# Fitting an antibody to a DUF4429 domain-containing protein

The binder covers an exposed loop rich in leucine, methionine and threonine, along with nearby strands and charged side chains. This surface belongs to a DUF4429 domain-containing protein, and the binder is an antibody Fv, with VH and VL each numbered sequentially.

Target sequence: MAEVIAAQGRNGHVSFDGKTVTITREGFAARISHGRGEKSIPLRQIAAVQMKPVSLMTTGFIQFTVPGEISSKTQKGGRGLDAAADENAVLFLKKQEPEFIALGAAIKSALAEL

Starting design: VH: QVQLQESGAELVRPGASVKLSCKASGYSITEAIMNWVKQRPGQGLEWIGNIVPEEDTLNYNQKFKDKATLTVDKSSNTAYIQLSSPTSEDSAVYYCTRSPDILIYWGQGTTLTVSA VL: DIQLTQSPALMSASPGEKVTMTCSASSSVSYMYWYQQKPRSSPKPWIYLASNLVSGVPARFSGSGSGTSYSLTISSMEAEDAATYYCQQLSSSSSTFGGGTKLELK

Folding the sequences together gives this model.
């Protein structure tokens, strides 16, 4: 029995149904950074899940690496992630973080069973 | 570009409360994590505290919780730090910072001098 | 609180030399940021998330490290690189800065 696990972030909503990660952009902050839309990433296409916690000075984020996609966040001279503009990343604040911890754990567990 | 404009240099007597300001332009402070940082001459940087207006939360470095009071005025897009009972130990440059995400933007700093 | 120790406190380098400075944490950190500061100026964000250059930072700069050990490297010193460099850790409960490394030209 597959249950959907979801998390609402600052600039997007992420859900996982056991097979597919879906990123939805609807709120005001999401529209400014990404426009409205939905992106679905099949679990088998995810090479990595990166999660960084909320800090006292910055947001946290979750990011999904998909091989073969050109990251819009790769900057000249850097190897970093501009999570605000990354289509495969969602920012979150402290009160939102517990849902992302649970979501990330579920996705990582599912990846380990492939 | 986004600017943080801090108030001008201040000279105060010991014990006279002081309030420093940090006005943002080009964005709303309600969309960012706002912080204050202290730097004394020849010494390092110290985080004082933050305000997260979107979540209505405040956090203080324990060292400063009885010294500093952080507030925001959303209508003027301005963050404030008030220092109670200043002493010579409070003479420093005070920076405000803003982060809407994982990047951190710094104001120019305000020099506070507490006379002997 | 996580304490950061920067080494060396003071160093100098001639134009063209490779420069490496370190930042050691008392325990593992979530975020490591680097700043460049010149006299009479605010700290300028330089490197975020340990290894990512802030826009406008010359490509001769790099950052590396994880856990408790971090470094900033300049592949070839230039006169404009003379400054004090600070590391900063960020967590959900604290933010602390290193004591700084002053890099002088010569």

All structures and binding effects here are computed, not measured, and may be mistaken.

## Round 1: VL 94

VL changes from S to G at position 94, where the serine grazes target L56. Is the target predicted to be held more firmly than by the starting design?

No, less firmly, so serine stays. Glycine still grazes L56, and its flexibility may loosen CDR-L3.

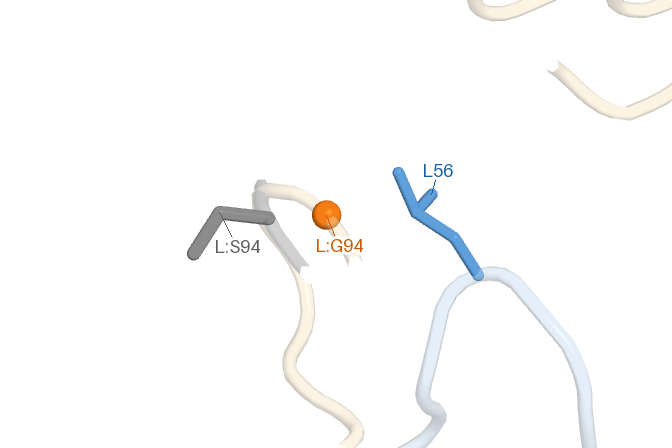
VL S to G at position 94 beside target L56, with the old side chain gray, the new orange and the target blue. These views use one predicted model apiece and draw its polar contacts as dashes; some don't hold up in repeat predictions, and the text doesn't count them.

## Round 2: VL 30 and 52

VL takes S to P at position 30 and N to D at position 52. The serine lies against target P53, while the asparagine brushes target R79 and L81. Does predicted binding go down?

No, it goes up, and both substitutions carry forward. Proline keeps the P53 contact and adds a backbone hydrogen bond to target K52. Aspartate meets target G80 and hydrogen-bonds to the L81 backbone. Either or both could explain the gain.

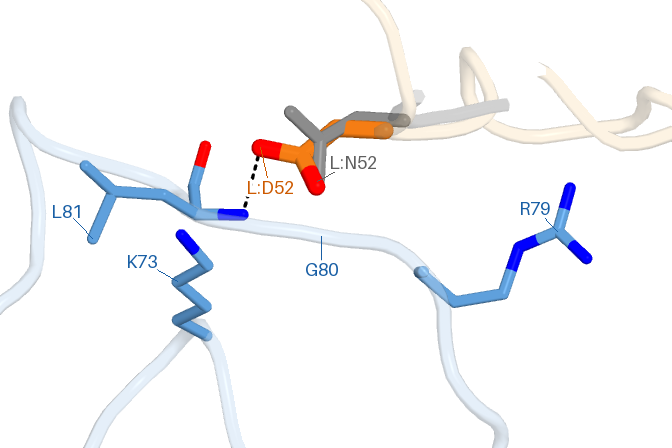
VL N to D at position 52, with target K73, R79, G80 and L81.

## Round 3: VL 49 and 53

VL takes L to N at position 49, which rests on target F61, and L to I at position 53, which skims target R79. Is this variant worth pursuing?

No, it is predicted to bind far worse, and its placement is uncertain. Polar asparagine may suit the F61 ring poorly, though the isoleucine could also contribute.

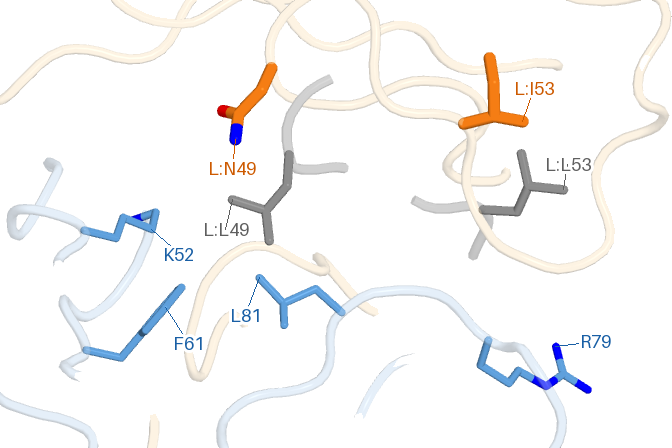
VL L to N at position 49 and L to I at position 53, with target K52, F61, R79 and L81.

## Round 4: VH 57 and VL 30

VH takes T to V at position 57, just touching target K95. VL takes P to Y at position 30, which contacts target K52 and P53. Is the modelled grip firmer than in the best design so far?

No, far weaker. Valine makes no lasting contact, and tyrosine keeps P53 but loses the K52 hydrogen bond. VH D101 also sits near target D82, where like charges may repel.

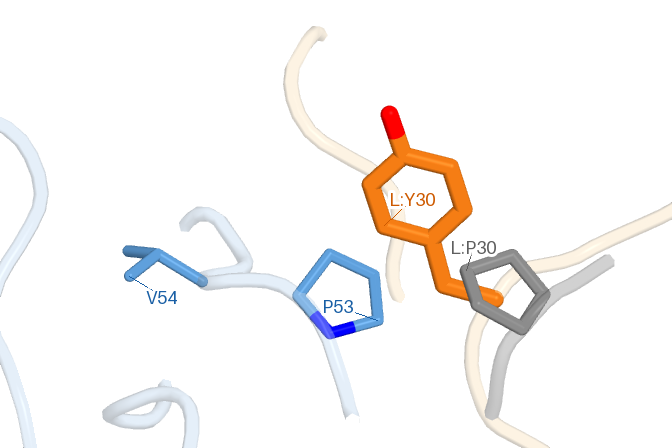
VL P to Y at position 30, with target P53 and V54.

## Round 5: VH 55 and VL 93

VH takes E to L at position 55, which lies along target L93 and hydrogen-bonds to the backbone of target K94 and K95. VL takes S to Q at position 93, which grazes target L56. Does predicted binding fall?

Yes, steeply, and no reliable arrangement emerges. Leucine's side chain cannot hydrogen-bond, a plausible cause, though the glutamine's effect is unknown.

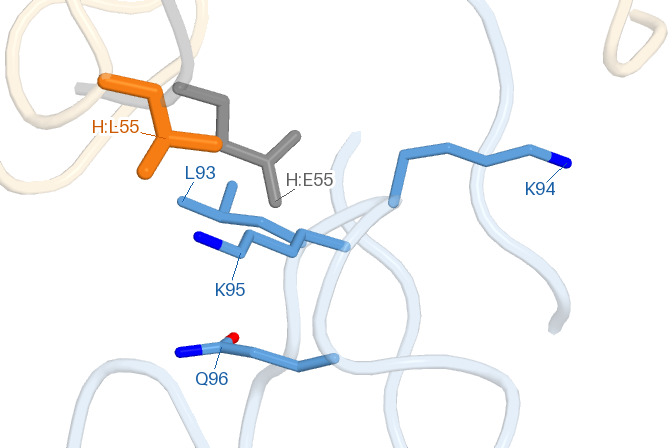
VH E to L at position 55, with target L93, K94, K95 and Q96.

## Round 6: VL 90 and 94

VL takes L to I at position 90, against target M57, and S to V at position 94, at the edge of target L56. Is this pair worth keeping?

No, expected binding is far worse, and the complex cannot be placed with confidence. Both new side chains branch near the backbone and may distort CDR-L3.

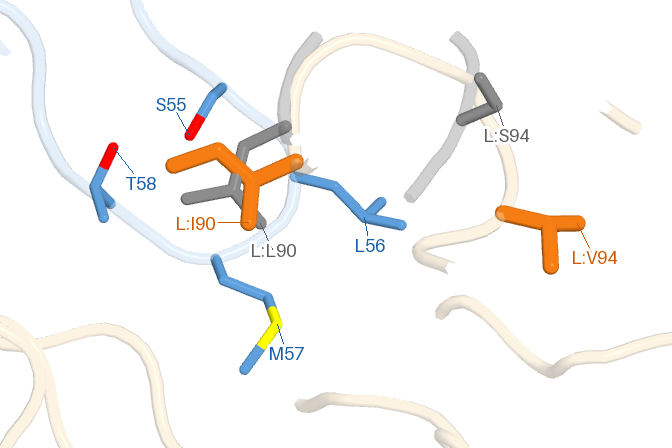
VL L to I at position 90 and S to V at position 94, with target S55 through T58.

## Round 7: VH 100

VH changes from P to T at position 100, whose backbone hydrogen-bonds to target R10. Is the target predicted to be bound more firmly?

Yes, and threonine carries forward. The R10 bond persists, while VH I102 reaches target K52, VL Y48 meets target G80, and VH N35 hydrogen-bonds to the target L56 backbone. Some contacts with target M57 disappear. Removing proline's ring perhaps lets CDR-H3 settle differently.

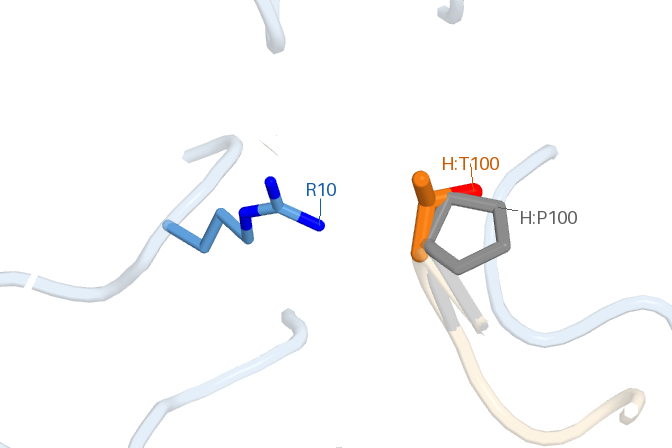
VH P to T at position 100, with target R10.

## Round 8: VH 54 and VL 48

VH takes E to M at position 54, which forms a salt bridge with target R10 and touches target L93. VL takes Y to K at position 48, which covers target G80 and hydrogen-bonds to the target L81 backbone. Does computed binding drop?

Yes, sharply. The binder shifts, methionine retains only L93, and lysine retains only the L81 bond. Losing the salt bridge, the ring over G80, or both could be responsible.

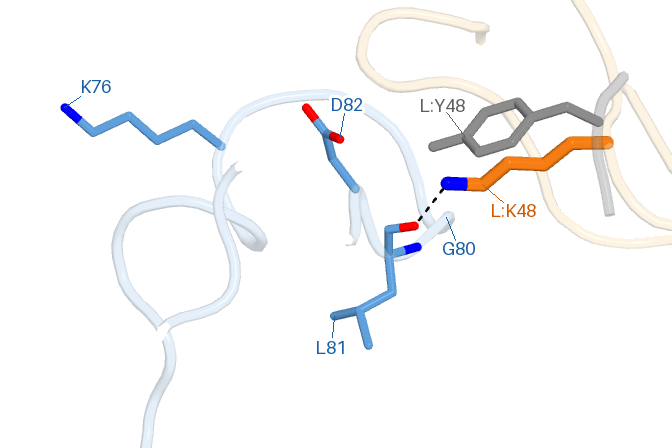
VL Y to K at position 48, with target K76, G80, L81 and D82.

## Round 9: VH 35 and VL 94

VH takes N to Y at position 35, which touches target M57 and hydrogen-bonds to the target L56 backbone. VL takes S to D at position 94, which skims L56. Does this variant merit pursuit?

No, predicted binding is far worse, with no dependable structure. Tyrosine may crowd M57, and aspartate may put charge beside a greasy leucine.

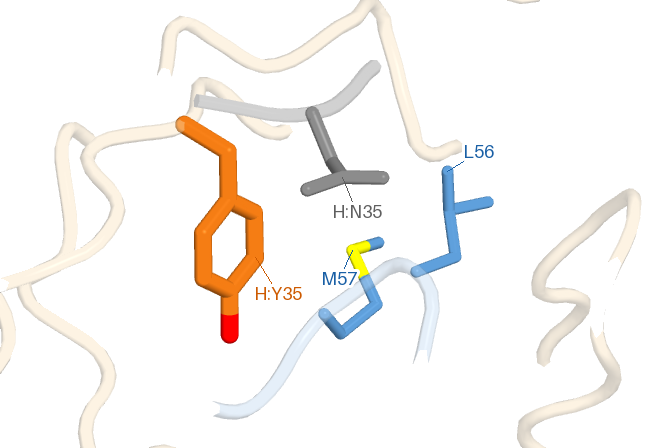
VH N to Y at position 35, with target L56 and M57.

## Round 10: VH 97 and VL 48

VH takes T to G at position 97, lightly touching target M57. VL takes Y to N at position 48, which contacts target G80 and L81. Is the modelled hold any firmer?

No, far weaker, and the binder's position is unresolved. Both substitutions remove bulk, possibly leaving gaps. The VL tyrosine is again missing, but again alongside another change.

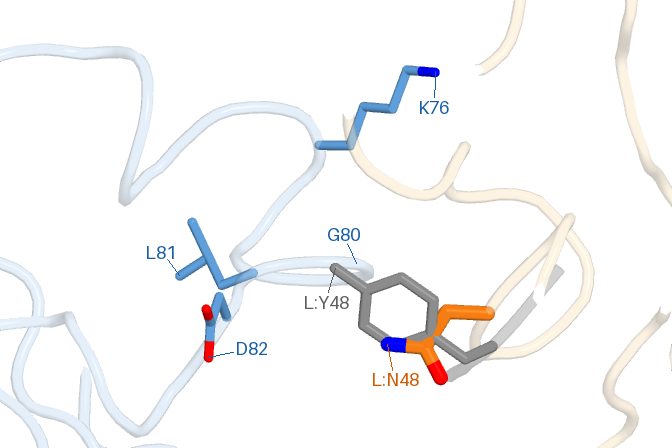
VL Y to N at position 48, with target K76, G80, L81 and D82.

## Round 11: VH 54 and 55

VH takes E to D at position 54 and E to K at position 55. The first glutamate pairs with target R10, and the second bonds to the backbone of target K94 and K95. Does predicted binding decline?

Yes, greatly, leaving no trustworthy geometry. Aspartate may be too short to reach R10, and lysine brings positive charge toward the target's lysines.

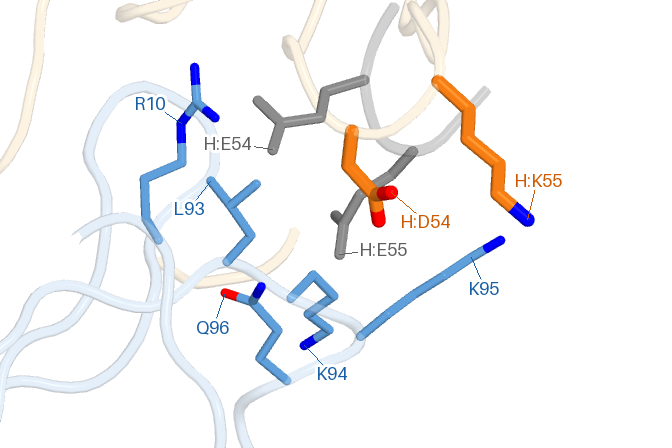
VH E to D at position 54 and E to K at position 55, with target R10 and L93 through Q96.

## Round 12: VL 33 and 90

VL takes Y to H at position 33, which brushes target K52 and T58, and L to T at position 90, against target M57. Is this one worth taking further?

No, it is predicted to bind far worse. Threonine hydrogen-bonds to target S55 and the M57 backbone, but histidine has no stable contact, and VH N35 loses its bond to target L56. The new bonds apparently cannot offset the losses.

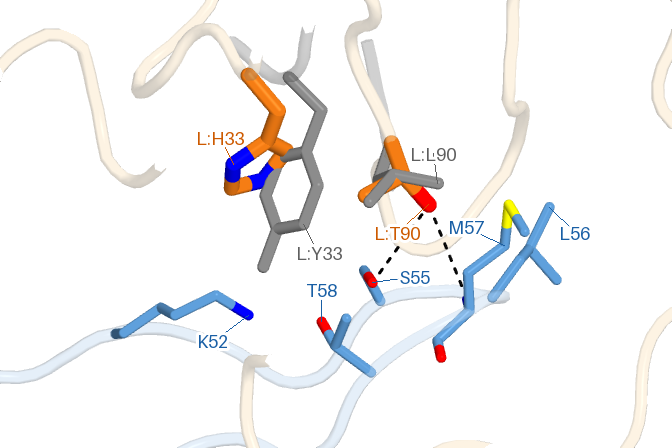
VL Y to H at position 33 and L to T at position 90, with target K52 and S55 through T58.

## Round 13: VH 33

VH changes from I to Y at position 33, which nestles against target M57, T58, T59 and L93. Is the predicted grip firmer?

No, far weaker. Tyrosine trades L93 for target L56, while VH N35 and E55 lose hydrogen bonds to target L56 and K95, respectively. The larger ring probably pushes neighboring contacts out of alignment.

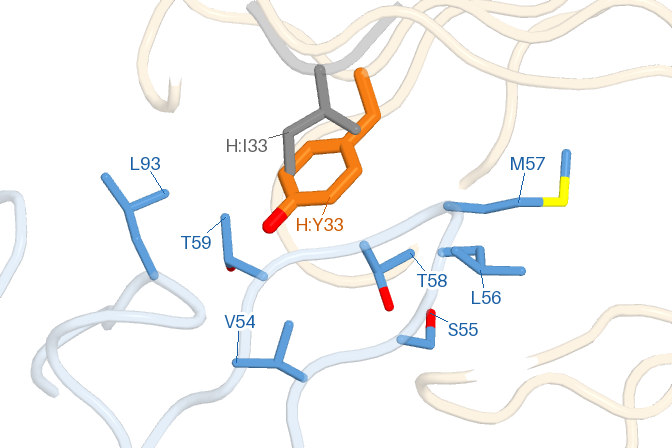
VH I to Y at position 33, with target V54 through T59 and L93.

## Round 14: VL 90 and 91

VL takes L to S at position 90, against target M57, and S to Y at position 91, which shares a backbone hydrogen bond with target L56. Does expected binding go down?

No, it rises, and both substitutions carry forward. Serine keeps M57 and takes over the L56 bond, while tyrosine lies across target P53 and S55. The smaller residue may let the loop accommodate the ring, though neither is tested alone.

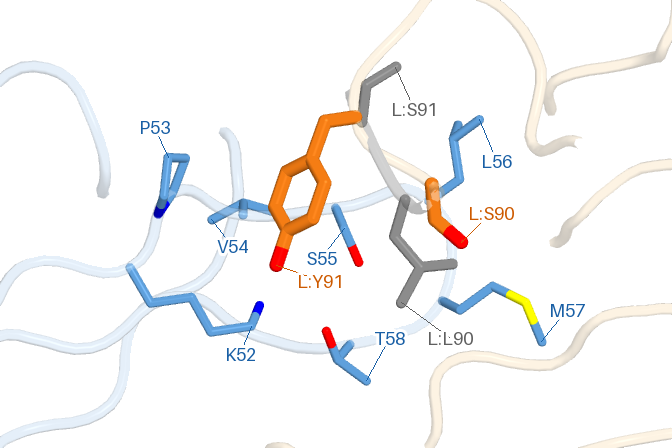
VL L to S at position 90 and S to Y at position 91, with target K52 through T58.

## Round 15: VH 56

VH changes from D to G at position 56, which has no persistent target contact. Is this worth pursuing?

Not for binding, which is predicted to stay about level, so aspartate remains. Glycine makes no lasting contact either, which likely explains the tie.

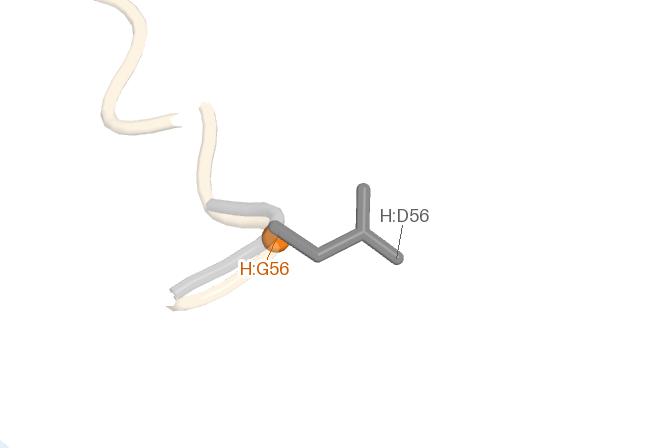
VH D to G at position 56, with no target residue near enough to draw.

## Round 16: VL 30 and 91

VL takes P to G at position 30, beside target P53, and Y to W at position 91, over target P53 and S55. Is the target predicted to be held more firmly than by the best design so far?

No, less firmly. Glycine loses hold of P53, and tryptophan keeps P53 but gives up S55. Either loss could account for the decline.

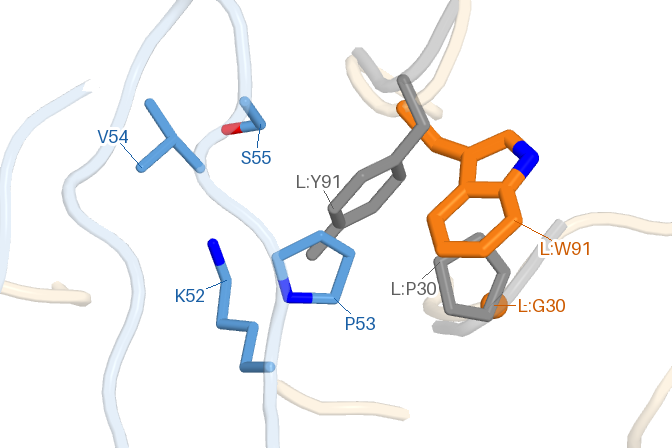
VL P to G at position 30 and Y to W at position 91, with target K52 through S55.

## What this target wants

The best design comes from round 14 and is predicted to bind far better than the start, with a confidently modelled interface. It carries VH T100 and VL P30, D52, S90 and Y91.

Final design: VH: QVQLQESGAELVRPGASVKLSCKASGYSITEAIMNWVKQRPGQGLEWIGNIVPEEDTLNYNQKFKDKATLTVDKSSNTAYIQLSSPTSEDSAVYYCTRSTDILIYWGQGTTLTVSA VL: DIQLTQSPALMSASPGEKVTMTCSASSSVPYMYWYQQKPRSSPKPWIYLASDLVSGVPARFSGSGSGTSYSLTISSMEAEDAATYYCQQSYSSSSTFGGGTKLELK

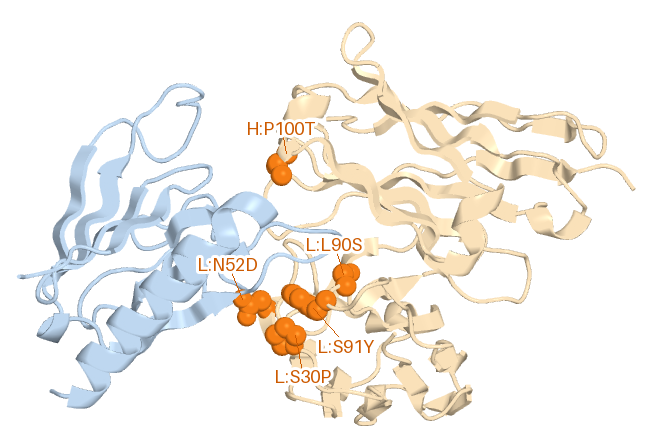
The whole final complex, with the target pale blue, the binder pale orange and changed side chains as orange spheres.

The predictions favor enclosing target L56 through T59 with compact hydrophobic side chains, VH I33 and I104, while VH N35, VH N50 and VL S90 hydrogen-bond to the L56 backbone. In CDR-H3, they prefer threonine to proline at VH 100.

Around that center, the favored design places acids at VH E54 for target R10, VH E55 for the target K94 and K95 backbone, and VL D52, which in the final model pairs with target K73. It sets VL L49 against target F61, VL Y48 over target G80, and VL P30 and Y91 against target P53. Evidence for most of these comes from paired substitutions, so individual credit is uncertain.

The predictions most clearly discourage tyrosine at VH 33 and glycine at VL 94. More tentatively, they argue against bulk at VH 35, replacing the VH 54 and 55 glutamates, or removing the ring at VL 48.